# Nanobody edits against the Neisseria transferrin-binding protein B barrel domain

The target is the transferrin-binding protein B C-lobe/N-lobe beta-barrel domain-containing protein from Neisseria, possibly just one domain of it.

Target sequence: MVSKNFSHNTAKYTAPSGNMNTSVTVDGRTIDLSKANEAFRFKEEIAAAEGNISTRQTLLSGRKYSHVRFGGQGMGVVDANYRPTHYHDTFAIGNITPLNGADAMPTSGKATYIGDAVVGTAGVLLSSQSKFNVDFGAKTIKGYIDTAYEIPLSGKIVGASFSGDQDGVTMKGNFFGPKAAELGGVFSAEHRNSSYQGAFGAKKQ

Starting nanobody, numbered sequentially along the chain: QVQLVESGGALVQPGGSLRLSCAASGFTFLYGFMRWYRQAPGKEREWVAGMIVIIGTTSYEDSVKGRFTISRDDARNTVYLQMNSLKPEDTAVYYCNVADGRDYWGQGTQVTVSS

All structures and binding outcomes here are computer predictions, and none has been measured.

## The binder's CDR1 and nearby loops

Under Y31R, predicted affinity for the target goes down sharply from that of the starting design, which serves as the reference, meaning the best design so far. The binder's Y31, in CDR1, only grazes the target's L126. Arginine replaces its aromatic ring with a flexible, charged chain, and the model can no longer place the binder reliably. So light a contact hardly explains so large a loss.

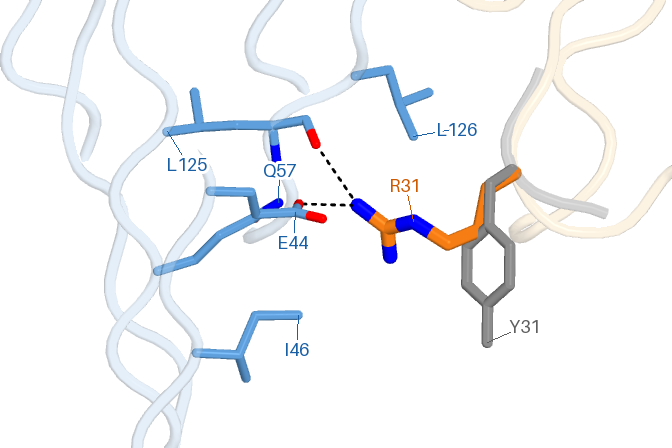
Y31R near the target's E44, I46, Q57, L125 and L126, with the old side chain in gray, the new one in orange and target residues in blue. The close-ups each come from a single predicted structure, whose polar contacts are dashed; a bond that most other predictions lack is treated as absent in the text.

Our model estimates that T57S with A99K diminishes binding. The binder's T57, in CDR2, brushes the target's S194, while A99, in CDR3, sits lightly against the target's S127, S128, Q129 and D146. Serine removes a methyl group, and lysine adds length and a positive charge. The variant has no dependable pose, and the loss can't be assigned to either edit.

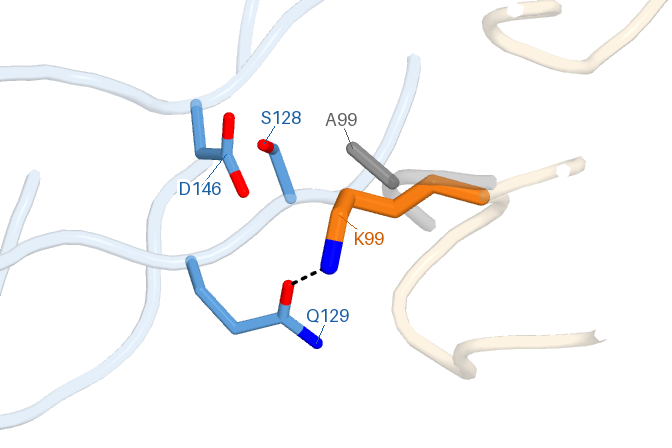
A99K with the target's S128, Q129 and D146.

If the binder takes on G32L and T57S, its engagement with the target will likely be badly impaired. G32, in CDR1, has no lasting contact with the target, and T57 has only its faint one with the target's S194. With leucine and serine in their places the binding position becomes uncertain, and the old contacts offer little explanation.

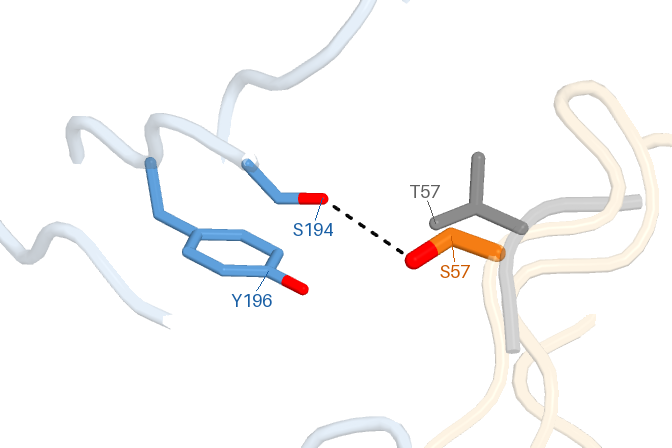
T57S beside the target's S194 and Y196.

Under Y31R and A99K together, computed affinity goes down. Two positive side chains replace residues that make only glancing contacts, Y31 with the target's L126 and A99 around the target's Q129 and D146. The drop is smaller than for Y31R alone, but the pose is too uncertain to say what either new residue touches.

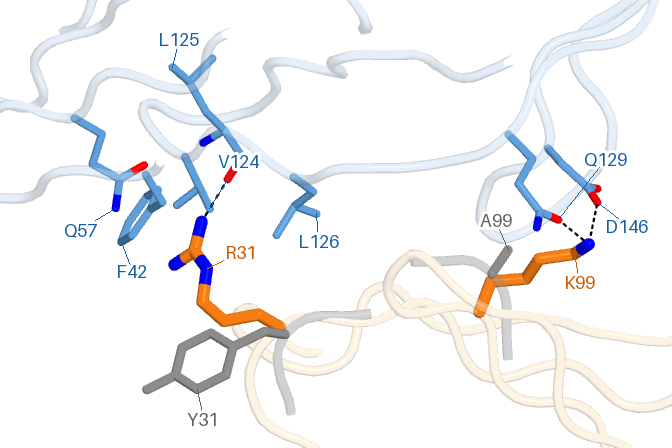
A99K and Y31R among the target's F42, Q57, V124, L125, L126, Q129 and D146.

Our model estimates that G32L alone greatly diminishes binding, so this edit needs no help from T57S to do damage. The glycine has no steady target contact to lose, yet the leucine variant finds no convincing pose. Glycine allows backbone angles that leucine disfavors and takes up almost no room, so I suspect it helps shape CDR1 next to the binder's F33.

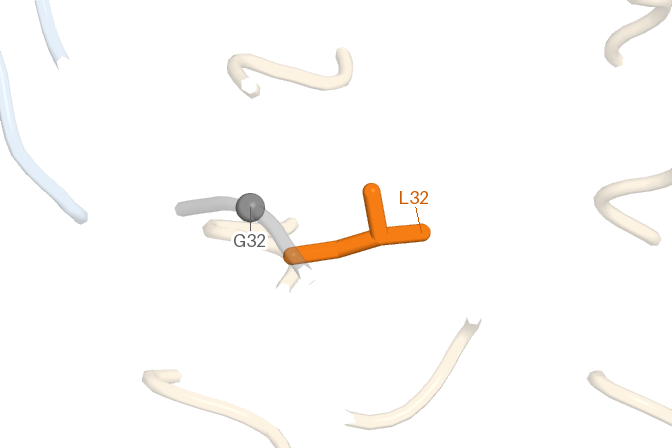
G32L, with no target residue close enough to be drawn.

## The binder's CDR2 and the target's T121 and Y196

If the binder takes on I52T and I55D, its engagement with the target will likely be enhanced. Both edits are in CDR2. I52 rests against the target's T121 and Y196, whereas the new threonine hydrogen-bonds to Y196. I55 skims the target's Y82, T121, A122 and V124, and the aspartate keeps only a light touch on T121.

Elsewhere, the binder's Y37 settles against the target's E150, and its K65 comes near the like-charged target R192. The binder also loses the D62 salt bridge and Y60 backbone hydrogen bond to R192, along with the D100 backbone bond to the target's R41. Polar side chains may suit the hydroxyls of T121 and Y196 better than isoleucines do, though neither edit can claim the gain alone. This variant becomes the reference.

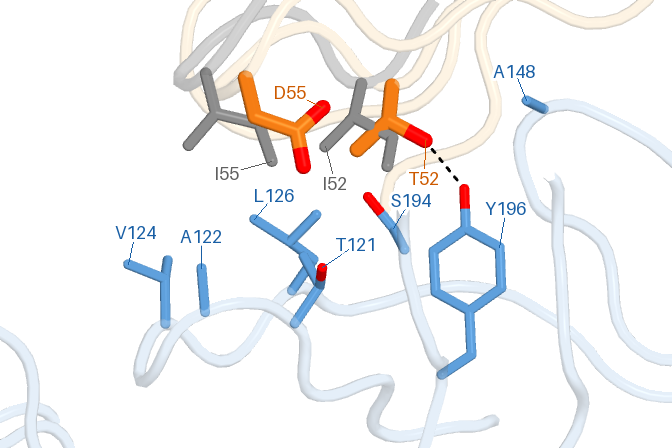
I52T and I55D with the target's T121, A122, V124, L126, A148, S194 and Y196.

## The binder's CDR3 and CDR1 along the target's L126 to Q129

Under M51F and D100A, predicted affinity falls steeply. The binder's M51, in CDR2, just reaches the target's A148, and D100, in CDR3, makes a backbone hydrogen bond to the target's S127. Alanine could in principle keep that bond, but the variant can't be positioned with confidence. The rigid phenylalanine may crowd CDR2, or losing the aspartate may reshape CDR3.

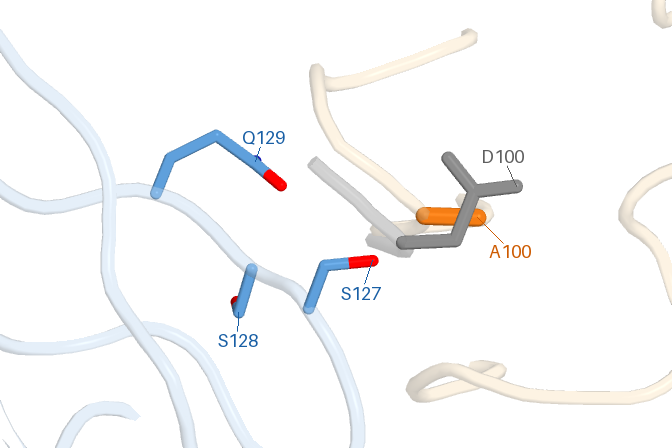
D100A laid onto the earlier design's pose, with the target's S127, S128 and Q129.

Our model estimates that Y31R, now on the I52T and I55D background, strongly diminishes binding. In this reference the binder's Y31 lies properly against the target's L126, a good match of aromatic ring and hydrophobic side chain. Arginine gives up that ring, and no reliable pose emerges. The CDR2 edits are not enough to make this edit useful.

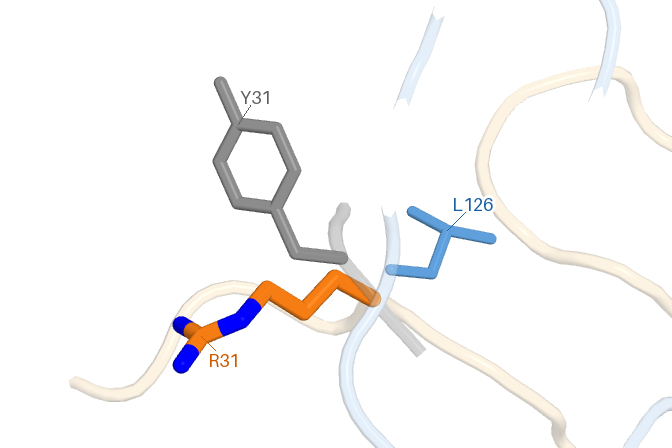
Y31R laid onto the earlier design's pose, beside the target's L126.

If the binder takes on D103N, its engagement with the target will likely be impaired. D103, in CDR3, leans on and hydrogen-bonds to the target's Q129, but sits near the like-charged target D146. Asparagine removes that repulsion and hydrogen-bonds to both residues, although it no longer lies as closely against Q129.

Farther away, the binder's Y31 and W47 gain packing with the target's V124 and R192, respectively, and D55 bonds to the target's T121. The binder's K65 moves away from R192, while Y37 and W47 lose their packing with the target's E150 and A148. These mixed changes don't clearly explain the loss. A locally tidier contact need not improve the whole interface.

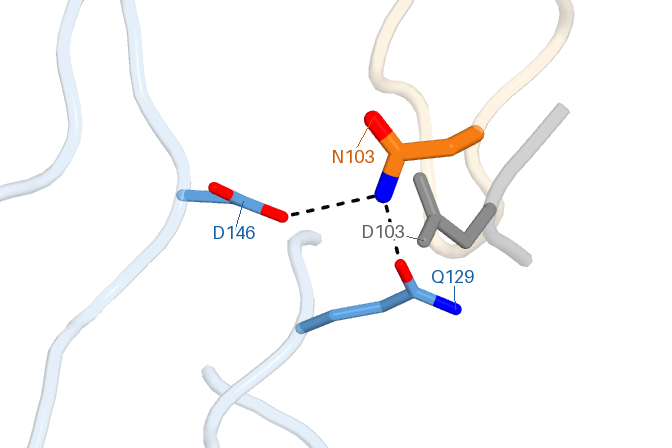
D103N with the target's Q129 and D146.

Under Y31F and T52V, modelled affinity goes down heavily. Each edit removes a hydroxyl while roughly keeping the shape. In the reference, the binder's Y31 rests on the target's L126 and T52 hydrogen-bonds to the target's Y196. Valine can't make that bond, which may contribute, but the pose is unresolved and Y31F could matter too.

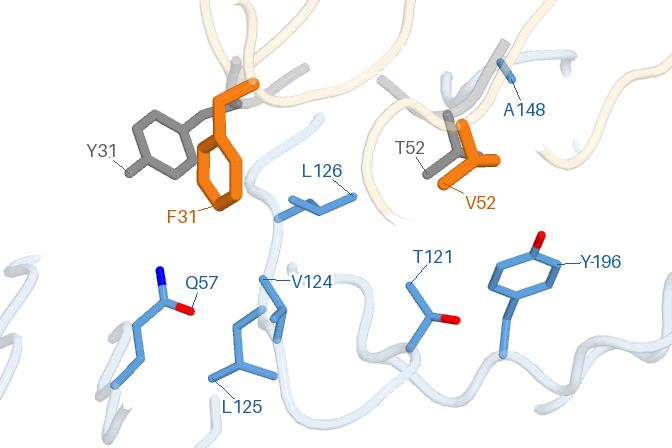
Y31F and T52V with the target's Q57, T121, V124, L125, L126, A148 and Y196.

## Around the target's D146 and A148

Our model estimates that R35T with G50I severely diminishes binding. The binder's R35, in CDR1, forms a salt bridge with the target's D146, hydrogen-bonds to the backbone of T147 and lies against D146 and A148. Threonine is too short and lacks the charge to do the same job. The binder's G50, in CDR2, is just within reach of the target's A148, where isoleucine may not fit. Either edit could account for the lack of a trustworthy pose.

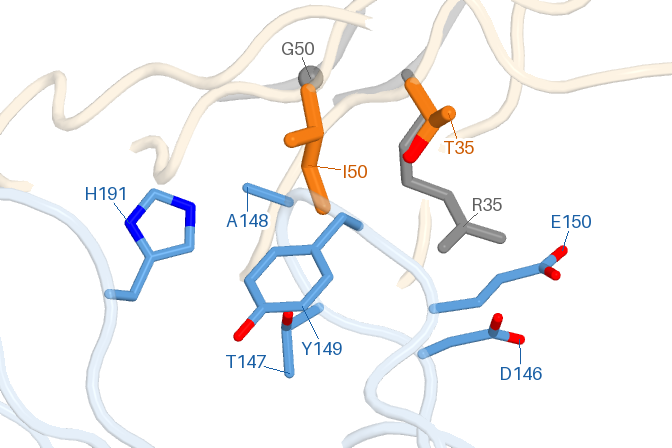
R35T and G50I laid onto the earlier design's pose, with the target's D146, T147, A148, Y149, E150 and H191.

If the current reference takes on Y31R and A99K, its engagement with the target will likely be enhanced. R31 keeps the tyrosine's packing against the target's L126, extends it to F42 and hydrogen-bonds to the backbone of L125. Where A99 only brushes the surface, K99 hydrogen-bonds to the target's Q129 and lies along D146, forming a salt bridge with it.

The binder also gains a D55 hydrogen bond to the target's T121 and recovers the Y60 backbone bond to R192. Its Y37 lets go of the target's E150, and R35 packs less closely against D146.

Context matters here. The same pair is predicted to hurt the starting design, and Y31R alone to hurt both backgrounds. Adding A99K reverses the result only with the edited CDR2. Perhaps the lysine and that loop together steady a pose in which R31 can reach its partners. Both edits are carried into the new reference.

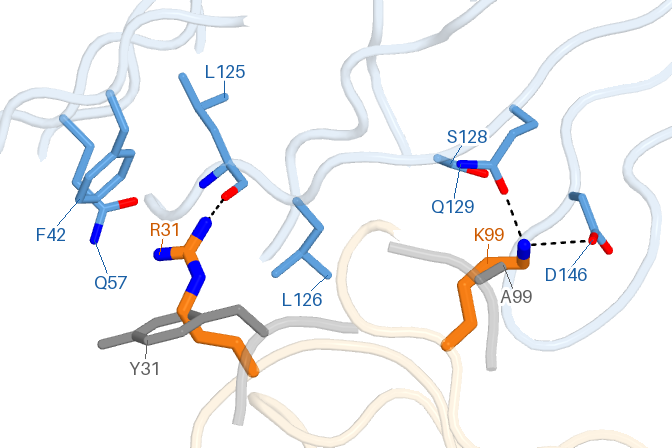
Y31R and A99K with the target's F42, Q57, L125, L126, S128, Q129 and D146.

## Side-chain size across the binder's loops

Under T52A and G101F, predicted affinity drops a long way. Alanine removes the hydroxyl that links the binder's T52 to the target's Y196. G101, in CDR3, bonds through its backbone to the target's Q129, and a phenylalanine could distort or crowd that close approach. The model settles on no clear pose, and the two effects can't be separated.

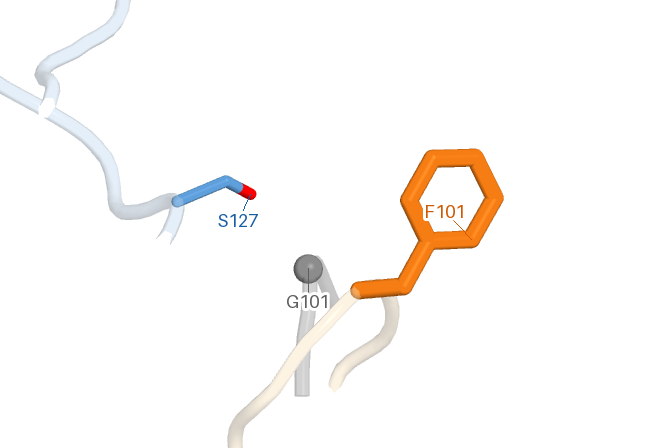
G101F laid onto the earlier design's pose, near the target's S127.

Our model estimates that F29G boosts binding. Neither phenylalanine nor glycine at this CDR1 position makes a lasting target contact. The changes appear elsewhere: the binder's R31 gains a salt bridge with the target's E44, and G101 regains a backbone hydrogen bond to the target's R41. Removing the ring may free CDR1 to aim the arginine better. The variant becomes the reference.

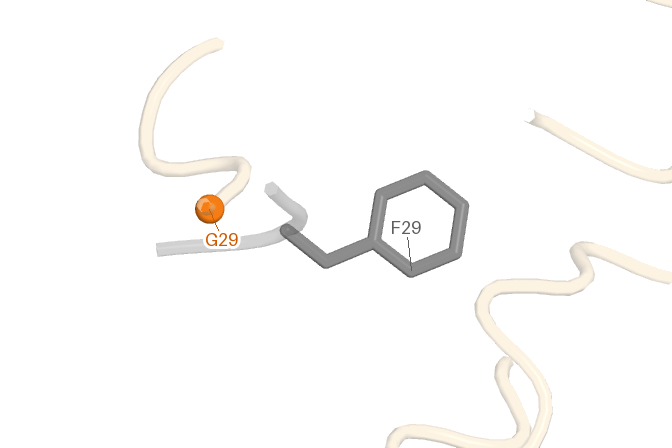
F29G with the old binder laid onto the new pose, and no target residue close enough to be drawn.

If the binder takes on G50I and R102D, its engagement with the target will likely be greatly impaired. G50 sits lightly by the target's A148, and R102, in CDR3, skims the target's R41 and Q129. Aspartate might look like a better neighbor for R41, but the variant yields no credible pose. Both variants containing G50I fare badly, which hints at crowding near A148, though that edit is never tested alone.

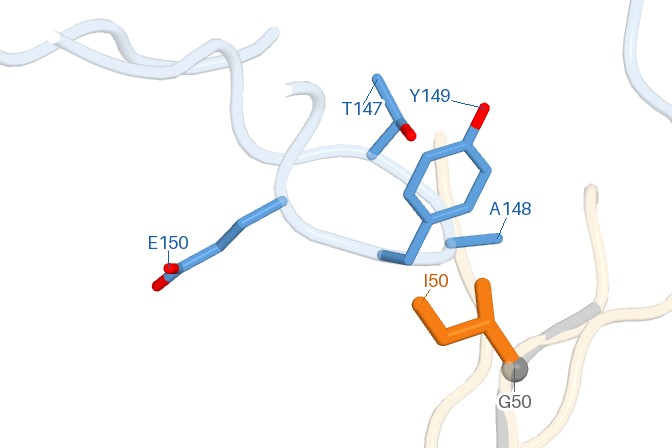
G50I laid onto the earlier design's pose, with the target's T147, A148, Y149 and E150.

Under T52F, computed affinity goes down markedly. The phenylalanine nestles against the target's T121, L126 and Y196, and the binder's S59 picks up contact with the target's Y149, but the hydrogen bond to Y196 disappears. Extra hydrophobic contact apparently can't replace a small polar residue here. That reading fits the isoleucine, valine and alanine results too, although only this variant changes position 52 alone.

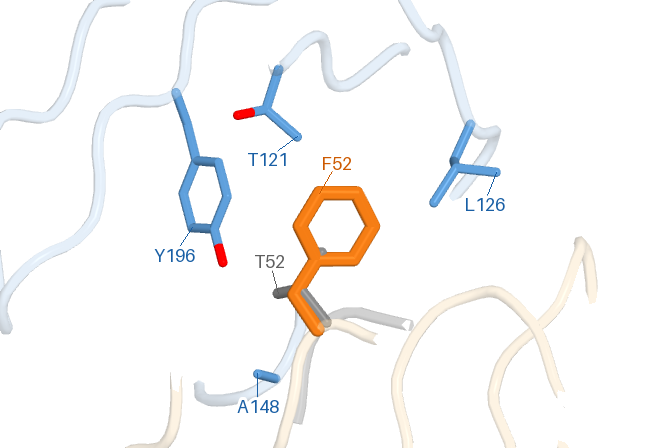
T52F with the target's T121, L126, A148 and Y196.

## The whole interface

The best design carries F29G, Y31R, I52T, I55D and A99K. It is predicted to bind far better than the start, with a confidently modelled interface.

Final sequence: QVQLVESGGALVQPGGSLRLSCAASGFTGLRGFMRWYRQAPGKEREWVAGMTVIDGTTSYEDSVKGRFTISRDDARNTVYLQMNSLKPEDTAVYYCNVKDGRDYWGQGTQVTVSS

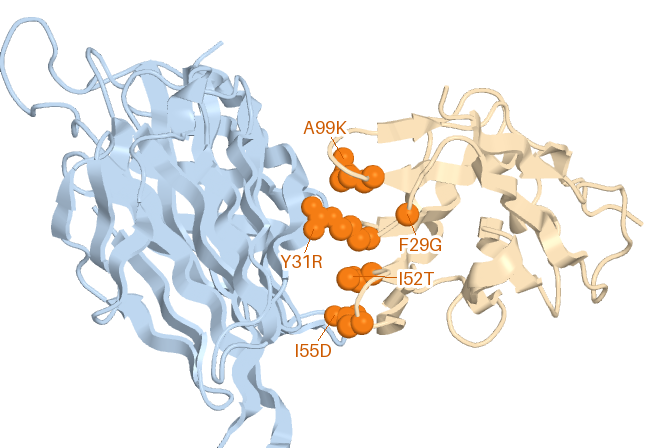
The final complex, with the target in pale blue, the binder in pale orange and side chains that differ from the start as orange spheres.

The predictions favor an aromatic core flanked by long, positive side chains. The binder's F33 covers the target's V119, L126, T147 and A148, and framework W47 lies against the target's A148, Y149 and R192, though neither is tested by an edit. The binder's R35 and K99 both pair with the target's D146. R31 pairs with the target's E44 once position 29 is glycine, and is favored only alongside K99 and the edited CDR2.

In CDR2, the predictions favor small polar residues, with T52 bonding to the target's Y196 and D55 to its T121, while the binder's hydrophobic I54 rests on the target's V124. The backbones of binder G101 and Y60 add bonds to the target's R41 and Q129 and to its R192, respectively.

The predictions argue against leucine at binder position 32, phenylalanine at 52 and, in the background tested, asparagine at 103. On weaker evidence from paired edits, they also discourage shortening R35, removing the T52 hydroxyl, or putting bulk in place of G50 or G101.